The target is small ubiquitin-related modifier (SUMO) from Trichinella: MDSYFGSVYSVSNVNAMANDAESEANNAQSDFIQLRVVSQDGKEVTFRVKMDMPLIKLMKAYSERTGIGLGSGFVFDGSRLDDTKTPKELNMEDNDMIDVYQQQHGG

The starting binder is an antibody Fv: VH: EVQLVESGGGLVQPGGSLRLSCAASGFTFSSHAMNWVRQAPGKGLEWVSWINKQGDLIYYADSVKGRFTISRDNAKNSLSLQMNSLRDEDTAVYYCARGTDNKNHKAMAVWGQGTTVTVSS VL: DIQMTQSPSSVSASVGDRVTITCRASQGIRKFVAWYQQKPGKAPKFLIYAAGTLQSGVPSRFSGSGSGTDFTLTISSLQPEDFATYYCLQDLPYPLTFGGGTKVEIK

Computed backbone of the complex, before any changes:
């Protein structure tokens, strides 16, 4: 059976925004999504992230868990991931996939 | 009407070079990643290479890495495959293919008619 | 690399038969399987993605199922135009990998 569901990690715990009263209603279940980070060998790590969290935090959490450097190629929707953006800004949805590749690439 | 038209196939000796082209029409070429897929005579399909919409991210099958170069010209709506150091096992029909519109699935939804490359002494 | 083992390599069937083709992935790929139909001298035709979602215009007699490592393409009632070679494709990570193909022939 698919072991991906047993490896769900939360980035929201490192970005606990409990004191933001204006966004408490926005921190309901719809403010979090799961993102799946898949390495080139097909292994996956799943993160639960806030829609307004800069993706550099996801990349750092992934790098810490796997040992892959932050200079690795994170790819979403066929483009290199802009780590200053949030899932909301990139129109990410629940269970969207981010690929990680270590190869140097160019056009 | 979405179309992909490959060209540039032919007969070439081992160790030679050949450049394939794929002309795209009927869609916004610069908004889509592109693939090359090949099929040797009487054999199955083999994915060869992928290039993202900007042309700054590229992957190759191990069998062609270091010998083939994928590229694109978004101003001309064209995809290319430069093939160097060709071998007998590179003999195949080569297809260019566009991925799906789904951001999480990499399957190739639109295919050209193919162009034939024959590598023979 | 993720290998796709497709079986059988060929099947002889009559019009009206139910035909089942299987693919097995060398590791879990959830539902990241596509199916293609190819007739001699033609490009592959995209049939199914996400293991079971039919591409627009594909007849409802085609269906796909599976998750994890085991996947099936079924033609519920074979028609004359369905004699072709069928391929599965895993599309979770690059490199993309096809199964070896299944030739469906007239009995």

The site combines strand residues, including Val75, Met97, Asp99 and Tyr101, with loops carrying Asp77 to Arg80, Glu93 and Asp96. Binder residues take the prefix H: or L: for the heavy or light chain, and target residues take none. Numbering runs sequentially along each chain. All structures and binding effects here are computed, so treat them as plausible guesses rather than measurements. Each mutant is compared with the reference, the best design so far, initially the starting Fv.

We begin in CDR-H3 with H:Asn104→Lys. The asparagine rests against Asp96 and Met97, hydrogen bonding to Asp96 and the Met97 backbone. Predicted binding is reduced. Lysine forms a salt bridge with Asp96, but the Met97 contacts disappear, as does the bond from H:Lys103 to the Asn91 backbone. The new charge pair apparently cannot repay those losses.

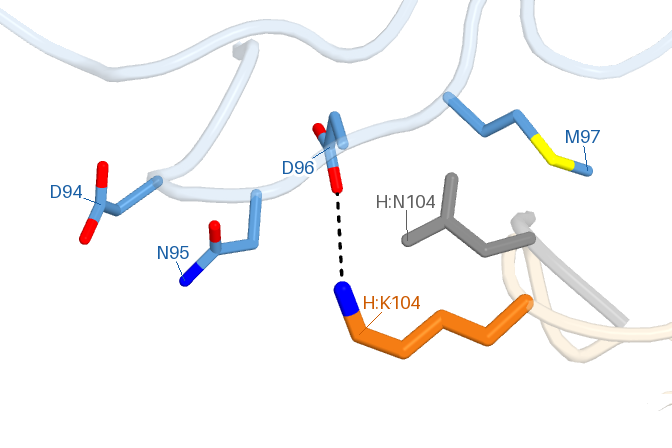
H:Asn104→Lys beside Asp96 and Met97, with the old side chain gray, the new one orange and target residues blue. The close-ups each come from a single predicted structure, whose polar contacts are dashed; the text goes by what most predictions agree on, which may be fewer bonds.

H:Lys106→Ile replaces the CDR-H3 lysine that pairs with Asp99. The computed call is strongly unfavorable. No reliable pose emerges, plausibly because a hydrocarbon side chain leaves that carboxylate without its partner.

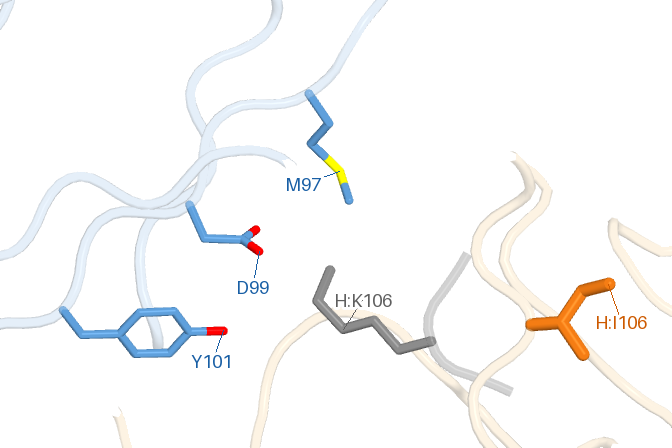
H:Lys106→Ile, laid onto the reference pose, near Met97, Asp99 and Tyr101.

H:Asn104→Val puts a small, branched side chain where the amide bonds to Asp96 and Met97. The modelled binder now engages the target far less readily, and its placement is uncertain. Valine's side chain cannot hydrogen bond and may offer too little surface to compensate.

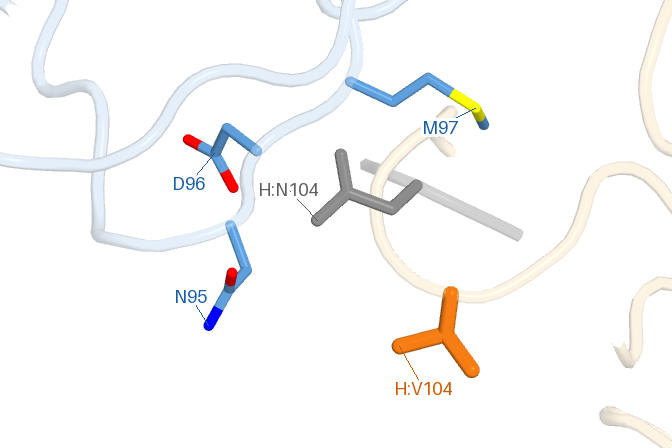
H:Asn104→Val with Asn95, Asp96 and Met97.

In CDR-H2, H:Asn52→Tyr changes a residue that hydrogen bonds to the Gly78 backbone. The substitution is expected to weaken binding. Tyrosine lies against Ser79 and Arg80 and bonds to the Arg80 backbone, while the pose shifts. H:Trp50 trades Gly78 for Tyr101, H:Lys53 takes over the Ser79 bond from H:Gln54, and H:Leu57 leaves Val75. The ring probably needs more room than the original arrangement allows.

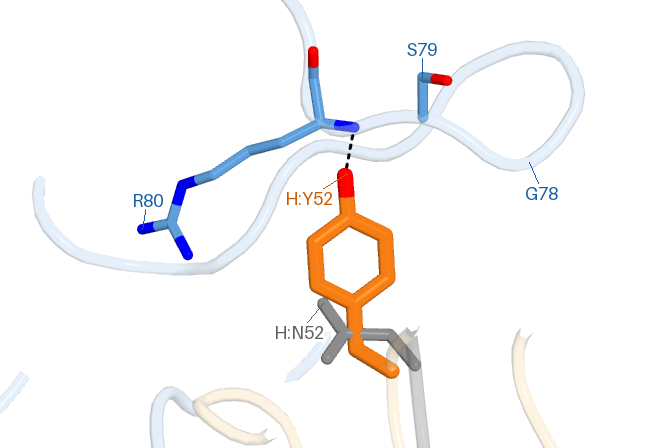
H:Asn52→Tyr near Gly78, Ser79 and Arg80, with the old binder laid onto the new pose.

H:Asn104→Ile again replaces the amide facing Asp96 and Met97. Predicted binding falls sharply, with no dependable pose to inspect. Like valine, isoleucine is nonpolar and branches near the backbone, which may fit poorly here.

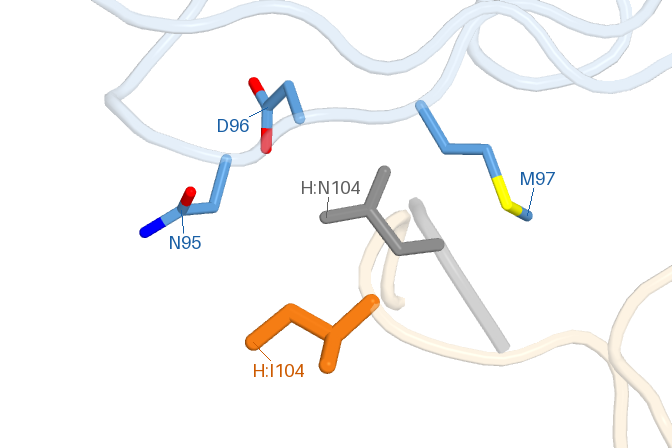
H:Asn104→Ile, laid onto the reference pose, beside Asn95, Asp96 and Met97.

H:Asn104→Trp offers those same two target residues a large aromatic side chain. The computed call is neutral, and the reference stays. Tryptophan touches both without the asparagine's hydrogen bonds, while H:Lys103 loses contact with Phe76, Asp77 and Asn91. Its broad surface perhaps offsets the missing interactions.

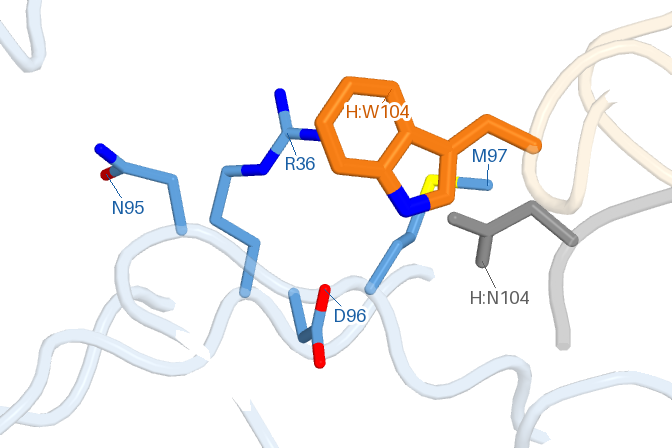
H:Asn104→Trp among Arg36, Asn95, Asp96 and Met97.

H:Asn52→His puts an imidazole in place of the amide bonded to the Gly78 backbone. This mutant is predicted to bind far less readily. There is no trustworthy pose, but taken with tyrosine, the result suggests that rings are hard to accommodate against this loop.

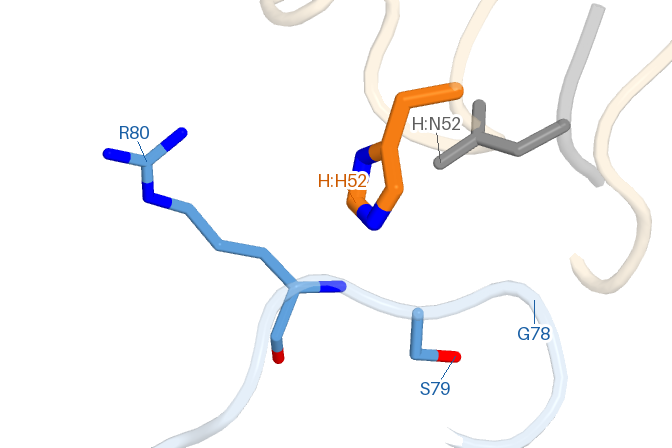
H:Asn52→His beside Gly78, Ser79 and Arg80.

In CDR-L3, L:Tyr94→Pro alters a residue that leans on Tyr101 and bonds to it through its own backbone. Binding is expected to weaken. Proline still touches Tyr101, but the hydrogen bond goes, as does the one from H:Lys103 to Asn91. Proline's lack of a backbone NH could explain the local loss.

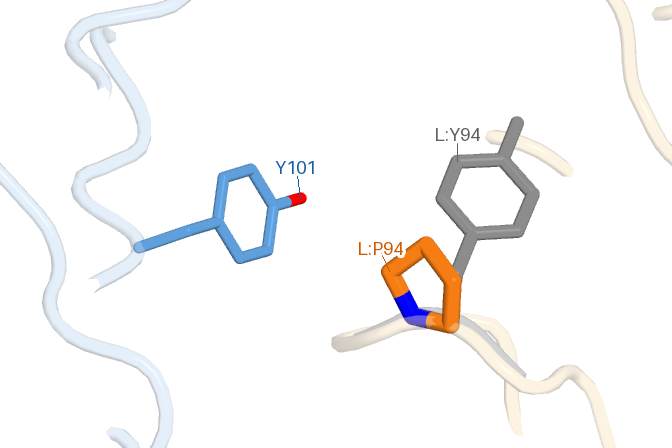
L:Tyr94→Pro against Tyr101, with the old binder laid onto the new pose.

H:Leu57→Ile moves the branch point of a CDR-H2 side chain lying on Val75 and Arg80. Predicted binding improves, and this mutant becomes the reference. Isoleucine keeps both contacts in a shifted pose. H:Trp50 leaves Gly78, while H:Lys53 gains hydrogen bonds to the backbones of Asp77 and Gly78. The benefit may therefore come from how the whole loop settles.

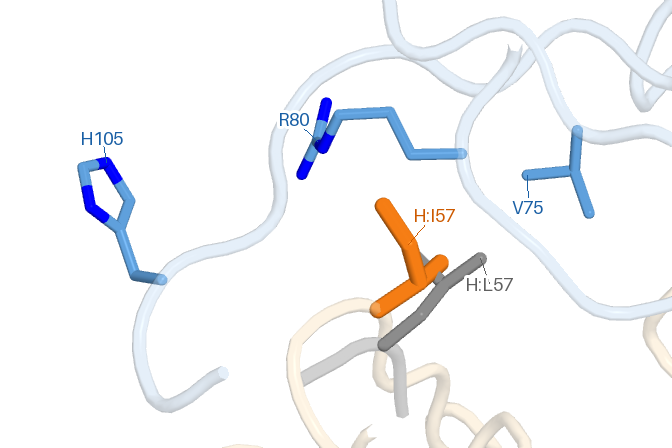
H:Leu57→Ile with Val75, Arg80 and His105.

H:Lys103→Arg changes a CDR-H3 residue that lies along Phe76, Asp77 and Asp96 and forms salt bridges with Glu93 and Asp96. The prediction is neutral, so lysine stays. Arginine keeps the Asp96 bridge and bonds to the Asn91 backbone but loses Glu93, and H:Lys53 loses its backbone bond to Gly78. These exchanges seem to cancel.

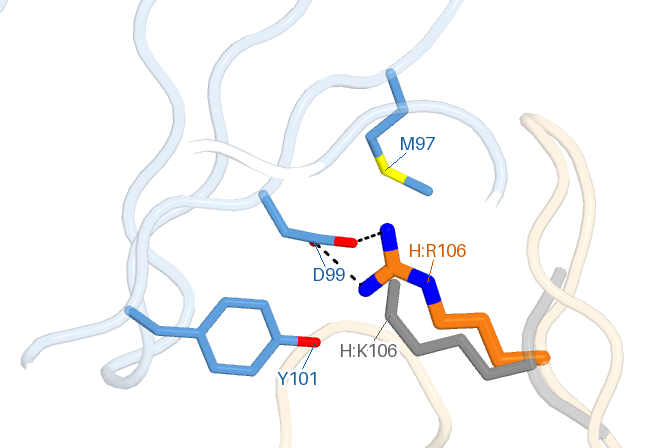
H:Lys103→Arg among Phe76, Asp77, Asn91, Glu93 and Asp96.

H:Lys106→Arg makes the same exchange at the salt bridge to Asp99. The modelled binder now binds far less readily and finds no convincing pose. Since the charge is preserved, this position probably also depends on lysine's length or compact tip.

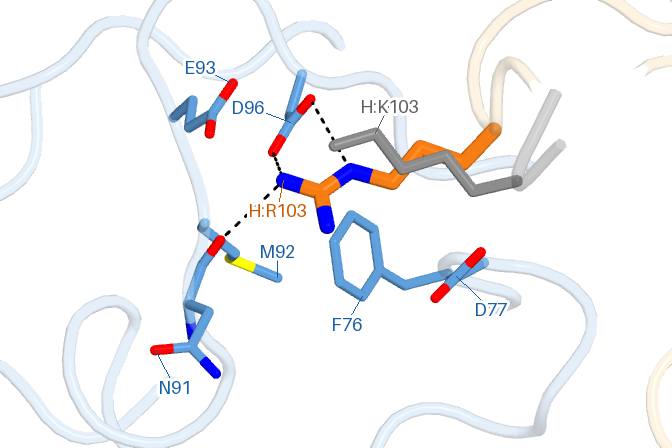
H:Lys106→Arg near Met97, Asp99 and Tyr101.

H:Asn52→Asp adds negative charge to a residue that now only grazes Gly78, Ser79 and Arg80. It is expected to improve binding and is carried forward. Aspartate bonds to the Arg80 backbone, H:Trp50 meets Val75 and Gly78, and H:Tyr60 reaches Gln104, although H:Gln54 and H:Lys103 lose some packing. A compact hydrogen bond acceptor seems to fit where rings do not.

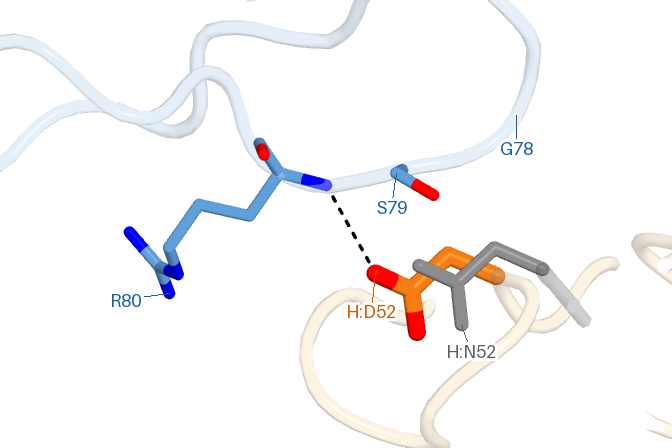
H:Asn52→Asp beside Gly78, Ser79 and Arg80.

H:Asp52→Ser/L:Pro93→Ser replaces both that aspartate, bonded to Arg80, and a CDR-L3 proline resting on Gly42. Predicted binding improves, making the double mutant the reference. H:Ser52 only brushes Gly78, whereas L:Ser93 hydrogen bonds to the Gly42 backbone. The backbone of L:Asp1 bonds to Asp41, bringing like charges close, and L:Leu92 leaves Met97. The new light chain bonds may help, but neither substitution is tested alone, so neither can take the credit.

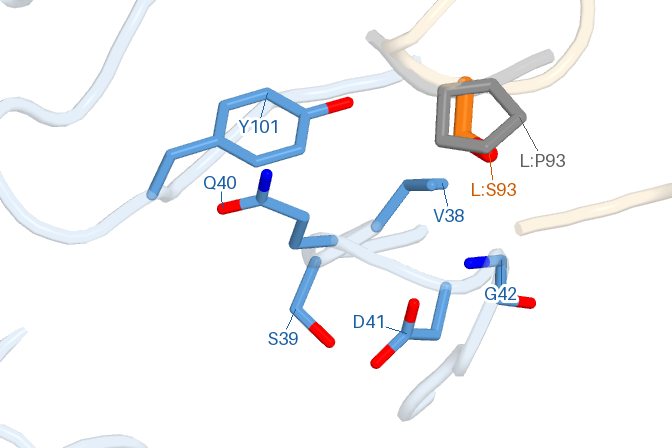
L:Pro93→Ser near Gln40, Asp41 and Gly42.

H:Ile57→Ser shrinks a side chain now touching Gly73, Val75, Arg80 and Gln103. The computed call is unfavorable. Serine bonds to Tyr101 and H:Asp56 settles against Arg80, but isoleucine's packing is gone, along with the light chain bonds to Asp41 and Gly42. This position likely needs nonpolar bulk.

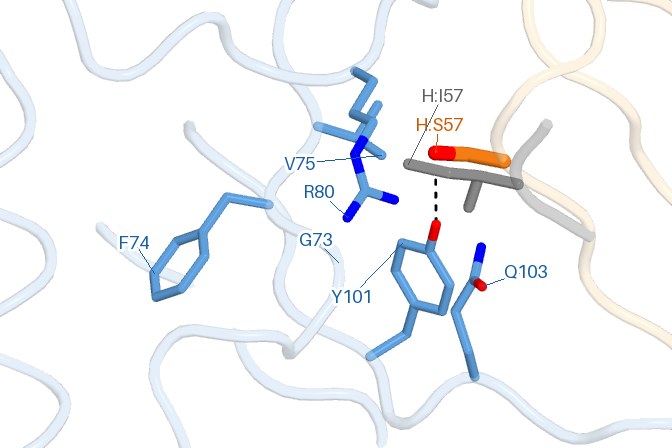
H:Ile57→Ser among Gly73, Val75, Arg80, Tyr101 and Gln103.

H:Ile58→Thr/L:Tyr94→Gly changes a CDR-H2 residue skimming Gln103 and Gln104, together with the tyrosine that contacts Tyr101. The mutant is predicted to bind about as before and is not kept. Threonine makes no consistent contact, and glycine only grazes Gln40. H:Trp50 also loses Gly78, and L:Asp1 loses Asp41. The contacts do not explain why so much loss is tolerated.

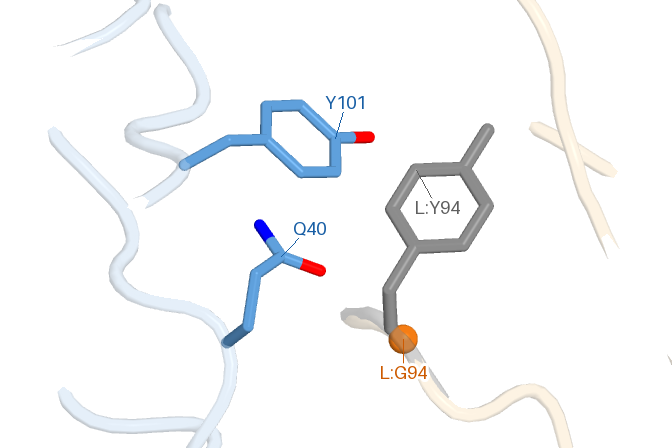
L:Tyr94→Gly with Gln40 and Tyr101.

L:Arg30→Leu/L:Pro95→Asn replaces a CDR-L1 arginine that pairs with Glu44 while lying against the like-charged Arg36, and a CDR-L3 proline just touching Gln40. Binding is expected to weaken. Leucine scarcely reaches Arg36 or Glu44, and asparagine finds no stable partner. L:Ser93 moves its bond from Gly42 to Gln40, which H:Tyr59 also meets, and L:Asp1 leaves Asp41. Losing the salt bridge may outweigh any relief of repulsion, though the two substitutions cannot be separated.

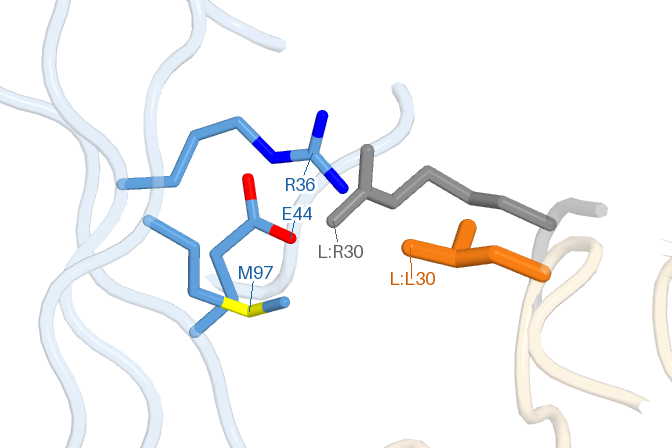
L:Arg30→Leu near Arg36, Glu44 and Met97.

H:Asn104→Tyr returns to the asparagine bonded to Asp96 and the Met97 backbone. Predicted binding is greatly reduced. Tyrosine touches both residues and bonds to Asp96, but not to Met97. In the light chain, L:Asp1 loses Asp41 and L:Arg30 loses its packing against Arg36, while L:Ser93 gains a bond to Gln40. The missing Met97 bond may contribute, but tryptophan lacks it too and is tolerated in an earlier reference, so the size of this drop is unexplained.

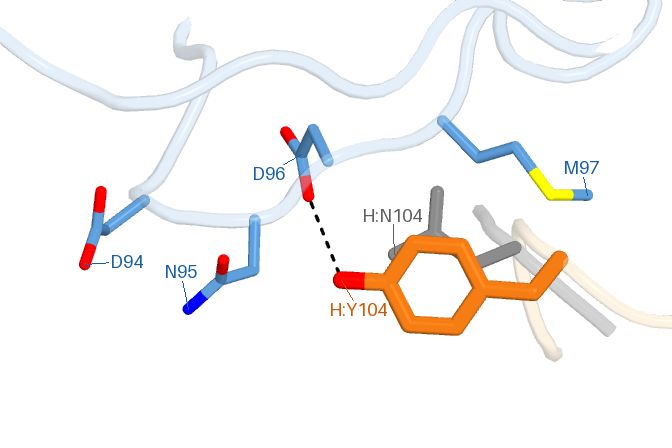
H:Asn104→Tyr beside Asp96 and Met97.

The best design overall carries H:Asn52→Ser/H:Leu57→Ile/L:Pro93→Ser. Its interface is modelled with confidence, and it is predicted to bind far better than the starting Fv.

Its sequence is: VH: EVQLVESGGGLVQPGGSLRLSCAASGFTFSSHAMNWVRQAPGKGLEWVSWISKQGDIIYYADSVKGRFTISRDNAKNSLSLQMNSLRDEDTAVYYCARGTDNKNHKAMAVWGQGTTVTVSS VL: DIQMTQSPSSVSASVGDRVTITCRASQGIRKFVAWYQQKPGKAPKFLIYAAGTLQSGVPSRFSGSGSGTDFTLTISSLQPEDFATYYCLQDLSYPLTFGGGTKVEIK

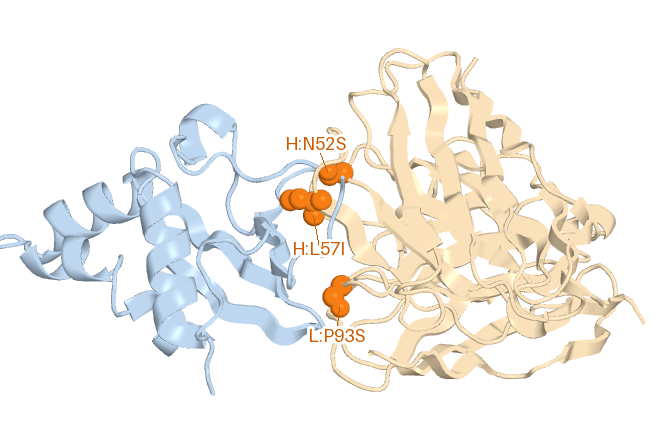
The final complex, with the target pale blue, the binder pale orange and the side chains that differ from the start as orange spheres.

Against this target, the predictions favor a CDR-H3 closely matched to the acidic patch. That means lysine at H:106 for Asp99, a positive side chain at H:103 near Glu93 and Asp96, and asparagine at H:104 for Asp96 and the Met97 backbone. Arginine is tolerated at H:103 but not at H:106, and tryptophan is the only replacement tried at H:104 without a predicted cost.

In CDR-H2, they favor isoleucine at H:57 over Val75 and Arg80, and a small polar residue such as serine or aspartate at H:52, with H:Trp50 and H:Lys53 holding the loop around Gly78. In the light chain, the favored design has L:Arg30 paired with Glu44 and L:Ser93 bonded to Gly42, although the evidence for both comes from double mutants. The predictions argue against rings at H:52, serine at H:57, proline at L:94, and branched nonpolar side chains at H:104 or H:106.